Client: The target is a winged helix-turn-helix domain-containing protein from Streptomyces: MSSYPLVGDGIDPVVLSRTLSLPHPQMRVVAFYLTARKDPEFDYGVVMTGQEIAEAIDMNRTTFSKQLPVLTKAGWLRVAQRHGNVTYYGLGPVAEPERSNVVPLRRTA

The starting nanobody is: EVQLVESGGGVVQPGGSLRLSCAASGFTLGYYIMYWYRQAAGIERELIASILLFVLIKYVDSVKGRFTISRDNSENTMYLQMNSLRAEDTGLYYCARPRTNRGYLLRAGASEMDYWGQGTLVTVSS

Here is the predicted structure of the unmutated complex.
């Protein structure tokens, strides 16, 4: 729906404060995903390869890849869509305002 | 009420250094992606650097290694340290902010910025 990730005037102050405790590699990855374009056709995932993202944030490709499962488990990222062997990520619930959770947990198999 | 004020420009010889400031009011600078642009006479404004969360900083190739962007949240001010200045760096330097934090670090064209400072002039000449 909205093409911006949070509130309309900037990064939500609560979300910003949550990033300040992250280790720098994770903070760089989260900062990228907070500002990157989300594609509604890919469930608001960032449609870029891991190599493209790692280059954009000046991070070694292997180091970048290691952050993804950690950040997903921590709720900063979520898997938006998988196409073959490629996984596209979007923002997870930690990166959303406290009142917005559009996907309730269900027993889905 | 959103206001950006650049300062620190001046006349300097090639190889010299200057430090520009961008003082923000009416908003908290640290909540937004912030940009530096420059404009030489007769051409369009050119994006030169961007900063988000003081850890995600990008420069265009022409200034990479010579310019350093930084931010002081307690002063609500962004800086551009310019070293090894060249004649082609001459121009008006602007700081800018988009309306929202939508977009990419180095793909933000001037038309995507909603707030600009008035600019500070940098002249590099002998």
């Amino acid at each position: 729906m909205s093409s911006y990730p949070l509130v309309g005037d900037g990064i939500d102050p609560v979300v910003l404060s949550r990033t300040l405790s992250l280790p720098h590699p994770q903070m760089r990855v989260v900062a990228f995903y907070l500002t990157a374009r989300k594609d509604p056709e890919f469930d608001y995932g960032v449609v870029m390869t891991g190599q493209e993202i790692a280059e954009a944030i000046d991070m070694n490709r292997t180091t970048f890849s290691k952050q993804l499962p950690v950040l997903t488990k921590a709720g900063w990222l979520r898997v938006a869509q998988r196409h073959g062997n490629v996984t596209y990520y979007g923002l997870g619930p930690v990166a959303e305002p406290e009142r917005s959770n559009v996907v309730p947990l269900r027993r889905t198999a | 009420e959103v206001q950006l004020v650049e300062s620190g420009g001046g006349v300097v010889q090639p190889g010299g250094s200057l430090r520009l400031s961008c003082a923000a009011s009416g908003f908290t600078l640290g909540y937004y992606i912030m940009y530096w642009y420059r404009q030489a006479a007769g051409i369009e404004r050119e994006l030169i650097a961007s900063i988000l969360l003081f850890v995600l900083i990008k420069y265009v190739d022409s200034v990479k290694g010579r310019f350093t962007i930084s931010r002081d949240n307690s002063e609500n001010t962004m800086y551009l340290q310019m070293n090894s200045l060249r004649a082609e760096d001459t121009g008006l330097y602007y700081c800018a902010r988009p309306r929202t934090n939508r977009g990419y670090l180095l793909r933000a064209g001037a038309s995507e910025m909603d707030y600009w400072g008035q600019g500070t002039l940098v002249t590099v000449s002998s």

Consultant: Every structure and binding outcome here is predicted by a model rather than measured.

Client: Numbering each chain sequentially, binder L52 packs against target I11, A31 and T35, and binder Y104 against target R37. Does the L52I, Y104E variant retain less affinity than our reference, the starting design?

Consultant: No, it is predicted to retain about the same, so the reference stays. I52 keeps only T35, and E104 just grazes R37. The lost packing seems dispensable here.

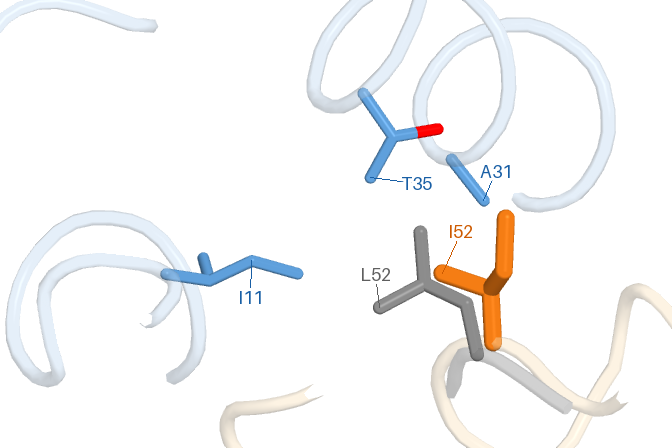
L52I beside target I11, A31 and T35, with the old side chain gray, the new one orange and target residues blue. These views use one predicted model apiece and draw its polar contacts as dashes; the discussion ignores those that don't recur across predictions.

Client: Binder Y31, in CDR1, lies against target P13 and L16 and hydrogen-bonds to I11, backbone to backbone. Does Y31N, paired with Y104F at the R37 contact, bind less or more avidly?

Consultant: About equally avidly in the prediction, and neither mutation is kept. N31 loses the packing, and F104 only brushes target T35. The backbone bond survives, probably because it needs no particular side chain.

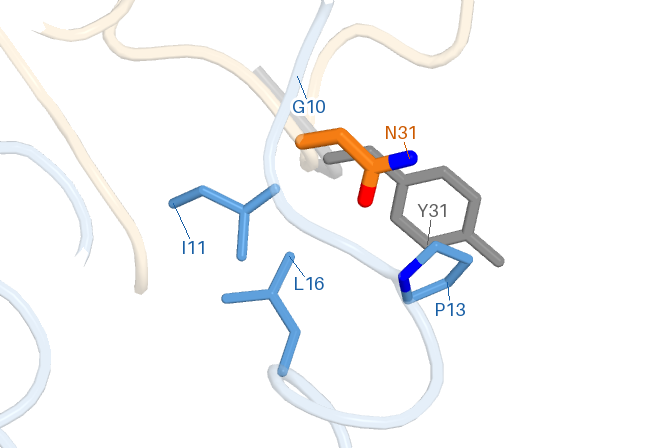
Y31N beside target G10, I11, P13 and L16.

Client: Binder G30 hardly reaches target L16, while L52 sits on target I11, A31 and T35. How's binding affected by G30E with L52V?

Consultant: Positively, as modelled, and this becomes the reference. E30 packs against L16, while V52 keeps A31 and T35. Glutamate's methylene groups may supply surface that glycine lacks, but either mutation could be responsible.

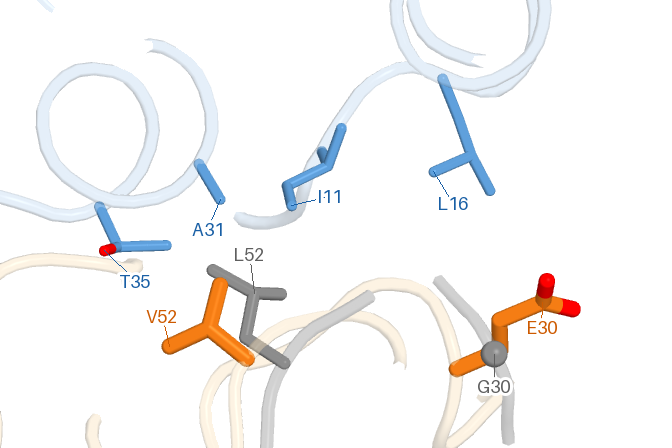
L52V and G30E beside target I11, L16, A31 and T35.

Client: Binder E30 rests on target L16, and Y32 on the target loop at D9 and G10. Would swapping the reference for the E30V, Y32K variant improve our hit?

Consultant: No, a predicted setback. The variant cannot be placed reliably, so its contacts are unknown. Flexible lysine may be a poor substitute for a flat ring against that loop.

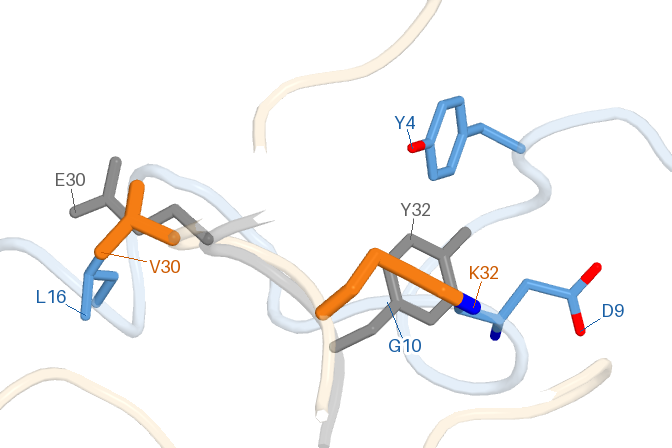
Y32K and E30V with target Y4, D9, G10 and L16.

Client: Does Y32N alone, replacing that ring over target D9 and G10, retain less affinity?

Consultant: Yes, it is computed to retain less. N32 only skims both residues and the binder shifts, separating its F54, V55 side chain and Y104 from target M27, R28 and A36, respectively. The tyrosine probably steadies the wider interface, and it stays.

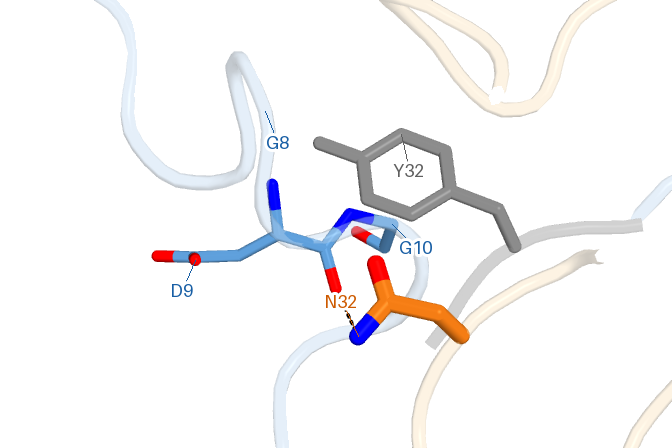
Y32N beside target G8, D9 and G10.

Client: Binder L56, in CDR2, nestles against target helix residues A31, F32 and I57. Does L56H, with Y32D at the loop contact, bind less or more avidly?

Consultant: Far less avidly, by prediction, with no dependable binding geometry. Histidine brings polarity to a hydrophobic patch, and aspartate may repel target D9. Either could hurt.

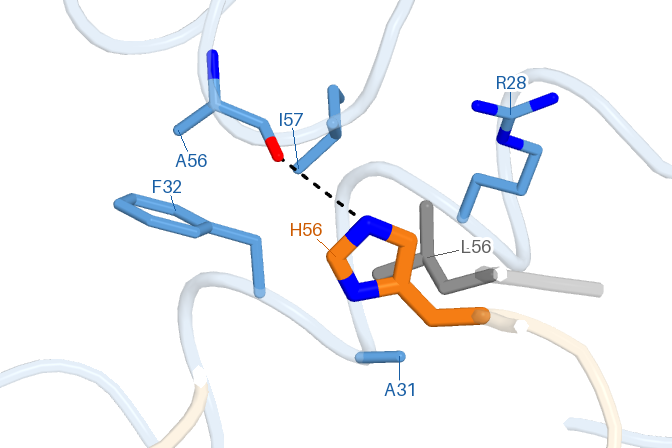
L56H with target R28, A31, F32, A56 and I57.

Client: Binder V52 touches target A31 and T35, and T100, in CDR3, touches target D9. How's binding affected by V52L with T100D?

Consultant: Negatively, in the model, and the placement becomes uncertain. The starting design accommodates leucine at 52, so I suspect repulsion between binder D100 and target D9, though undoing L52V may also cost something.

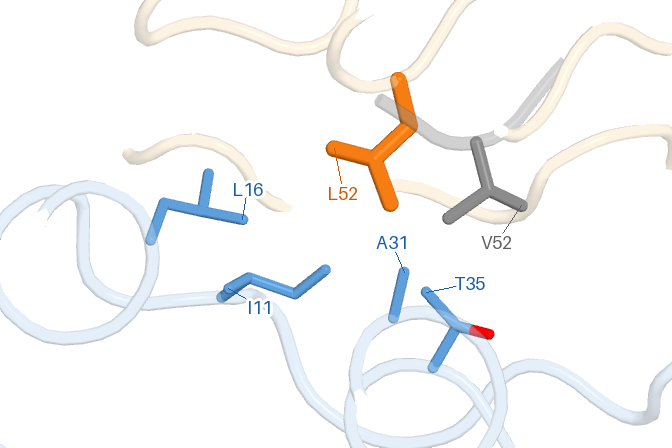
V52L with target I11, L16, A31 and T35.

Client: Would L56M, at the target's A31, F32 and I57 patch, together with T100K, next to target D9, improve our hit?

Consultant: No, a large predicted setback, with no trustworthy arrangement to inspect. Offering D9 an opposite charge does not suffice. Lysine may be too long, or flexible methionine may fit the patch less snugly than branched leucine.

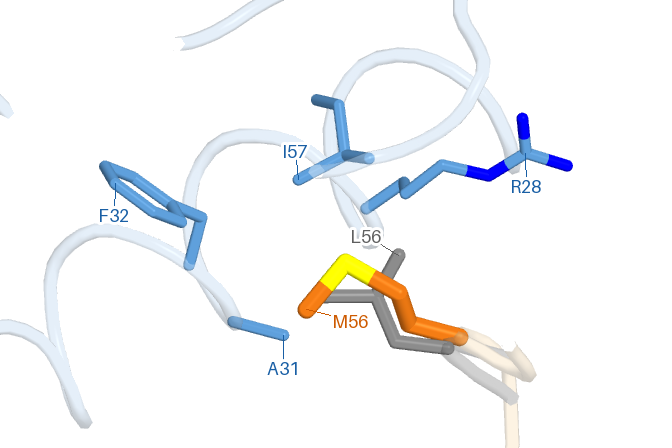
L56M with target R28, A31, F32 and I57.

Client: In the current reference, binder Y104 contacts target F32, A36, R37 and M48 and hydrogen-bonds to R37's backbone. Does Y104E, with L56Y at the hydrophobic patch, retain less affinity?

Consultant: Yes, much less is predicted, and no clear binding mode emerges. Tyrosine may be too bulky at 56. Y104E is tolerated alongside L52I in the starting design, but here it has more contacts to lose.

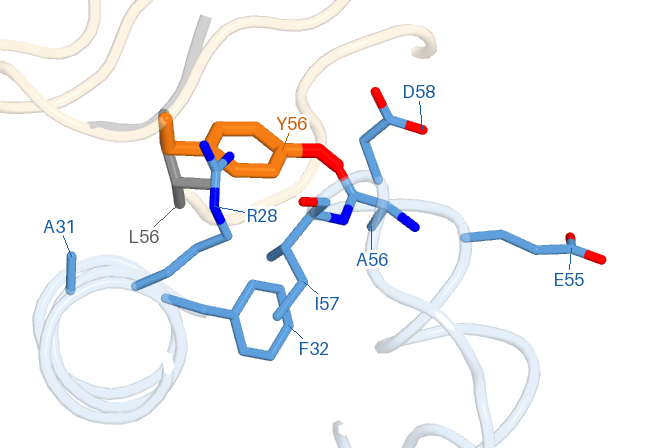
L56Y with target R28, A31, F32, A56 and I57.

Client: Binder R99 lightly touches target D9, and V52 meets target A31 and T35. Does the V52A, R99W variant bind less or more avidly?

Consultant: Less avidly, as computed. A52 scarcely reaches T35, W99 only grazes target G8, and binder Y104 leaves target A36. New hydrogen bonds from binder Y32 and K58 to the target backbone at D9 and E55 do not compensate. Alanine may leave its site underfilled.

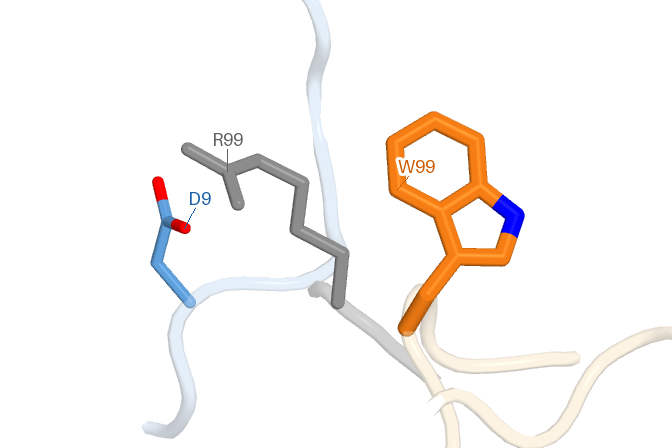
R99W beside target D9.

Client: Binder N101 leans on target T35, and binder L105 on target A56. How's binding affected by N101R with L105V?

Consultant: Negatively, according to the prediction. The complex is too uncertain for contacts to explain why. Arginine might crowd its site, or the shorter valine might fall short of A56.

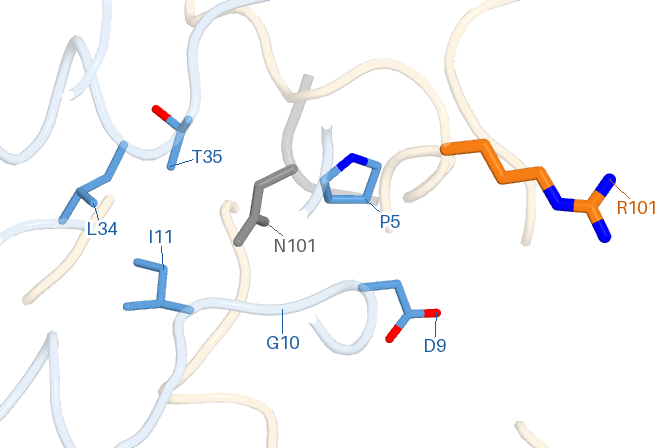
N101R laid onto the reference's pose, with target D9, G10, I11, L34 and T35.

Client: Binder E112 forms a salt bridge with target R37, which Y104 also contacts, along with target F32, A36 and M48. Would the Y104P, E112A variant improve our hit?

Consultant: No, it's predicted to be a lateral change, so the reference stands. Neither new residue keeps a lasting contact, while binder N101 gains target G10. The tyrosine and salt bridge appear dispensable, however convincing they look.

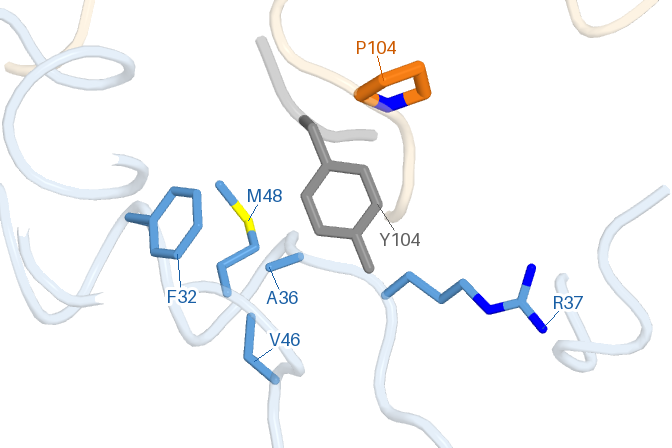
Y104P with target F32, A36, R37, V46 and M48.

Client: Binder V52 and N101 both touch target T35, and V52 also meets target A31. Does the V52N, N101I variant retain less affinity?

Consultant: Yes, its expected affinity is far lower, and it finds no convincing position on the target. Burying asparagine at 52 without hydrogen-bond partners could be costly, though this pair alone cannot assign blame.

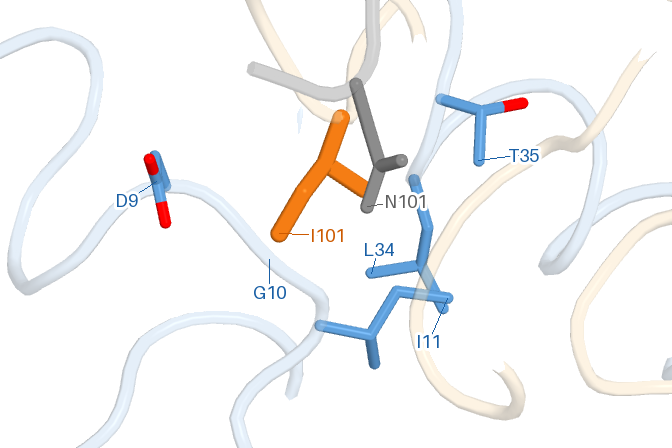
N101I laid onto the reference's pose, with target D9, G10, I11, L34 and T35.

Client: At those same sites, does V52F with N101I bind less or more avidly than the reference?

Consultant: More avidly, as modelled, and both mutations are carried forward. F52 spans target I11, A31 and T35. I101 packs against target G10 and I11 and forms a backbone-to-backbone hydrogen bond with D9. Binder Y31 gains packing with I11 and F54 with target H24, while binder L53 leaves target L16 and A31.

Only position 52 differs from the previous variant, so phenylalanine clearly outdoes asparagine there, probably by filling a hydrophobic space. The gain over the reference may come from either mutation.

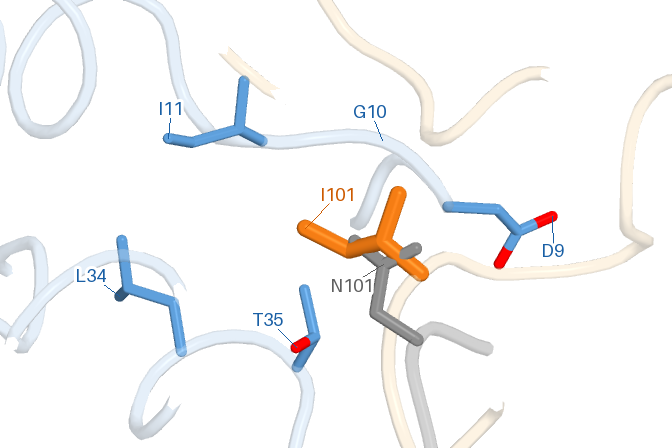
N101I beside target D9, G10, I11, L34 and T35.

Client: Binder K58 packs against target A56, bonds to its backbone and forms a salt bridge with target D58. How's binding affected by K58R plus I101N, which reverts the residue lying along target D9 to I11?

Consultant: Very negatively, in the prediction. R58 bonds to the backbone of target E55 and A56 but loses the salt bridge. N101 keeps only I11, and the binder shifts, losing Y31's packing there. Isoleucine may help hold CDR3 against the loop, though K58R could share the blame.

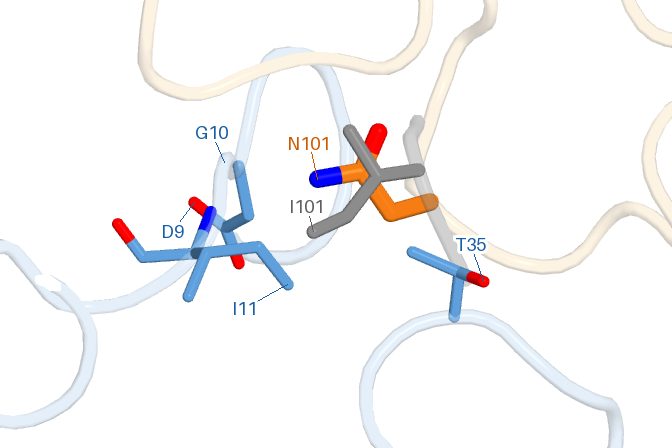
I101N beside target D9, G10, I11 and T35.

Client: Binder Y104 now packs only against target R37, and L105 merely brushes target T35. Would swapping the reference for the Y104A, L105F variant improve our hit?

Consultant: Yes, a predicted improvement, and the new reference. Both new residues make backbone-to-backbone hydrogen bonds with T35, and F105 settles against target F32, T35, A56 and I57. Binder R102 gains target L6, while binder I33 leaves T35. The ring may anchor CDR3 on the hydrophobic patch while the small alanine lets the backbone approach, but their effects are not separated.

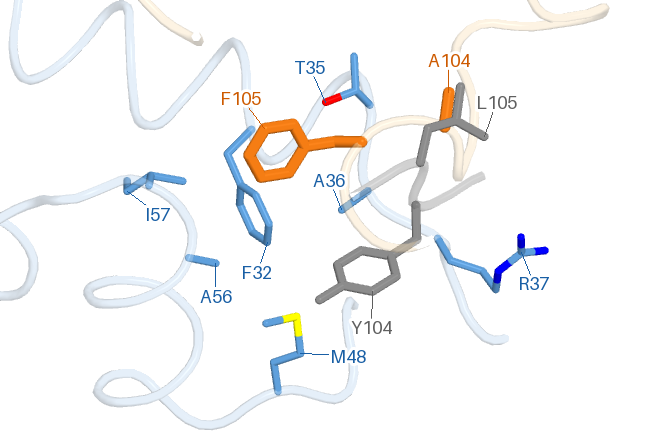
L105F and Y104A with target F32, T35, R37, A56 and I57.

Client: Binder L106 rests against target M48. Does the L106P variant retain less affinity than the reference?

Consultant: No, it is predicted to hold more, and the mutation is kept. P106 packs against target A56 instead, and binder K58 loses both its hydrogen bond to A56 and its salt bridge with target D58. Contacts alone do not explain the gain. Proline may stiffen CDR3 in a shape that suits the target.

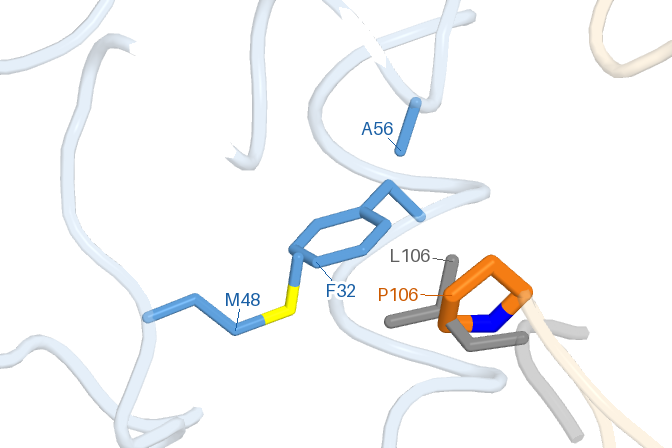
L106P with target F32, M48 and A56.

Client: Which design is best overall?

Consultant: That one, which carries G30E, L52F, N101I, Y104A, L105F and L106P. It has a confidently modelled interface and is predicted to bind far better than the start: EVQLVESGGGVVQPGGSLRLSCAASGFTLEYYIMYWYRQAAGIERELIASIFLFVLIKYVDSVKGRFTISRDNSENTMYLQMNSLRAEDTGLYYCARPRTIRGAFPRAGASEMDYWGQGTLVTVSS

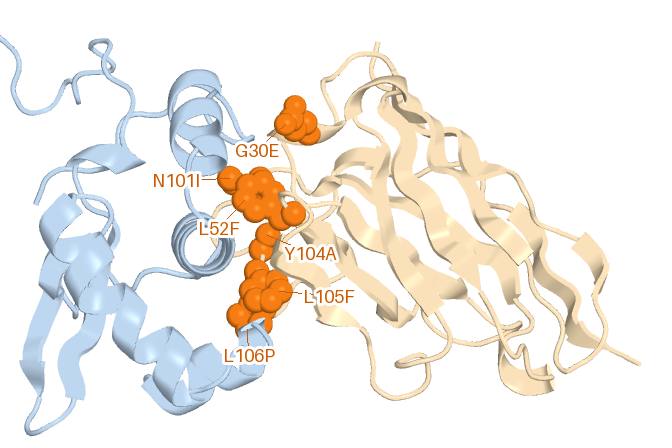
The final complex, with the target pale blue, the binder pale orange and side chains that differ from the start as orange spheres.

Client: What does this target want from a binder?

Consultant: The predictions favor well-fitted hydrophobic side chains on its helices. Binder F52 covers target A31, L34 and T35 along with loop residue I11. Binder L56 and F105 share target F32 and I57, while F54 and V55 cover target M27.

They also favor backbone hydrogen bonds, from binder Y31 and I101 to target I11 and D9, and from binder positions 103 to 105 to target T35. Tyrosine at 32 and proline at 106 have the most direct support, from single mutations. Binder position 104 is permissive, and the salt bridges appear expendable.

Avoid asparagine at binder positions 32 and 52. More tentatively, since the evidence comes from paired mutations, avoid charges at 32 or 100, alanine at 52, and histidine, methionine or tyrosine in place of L56.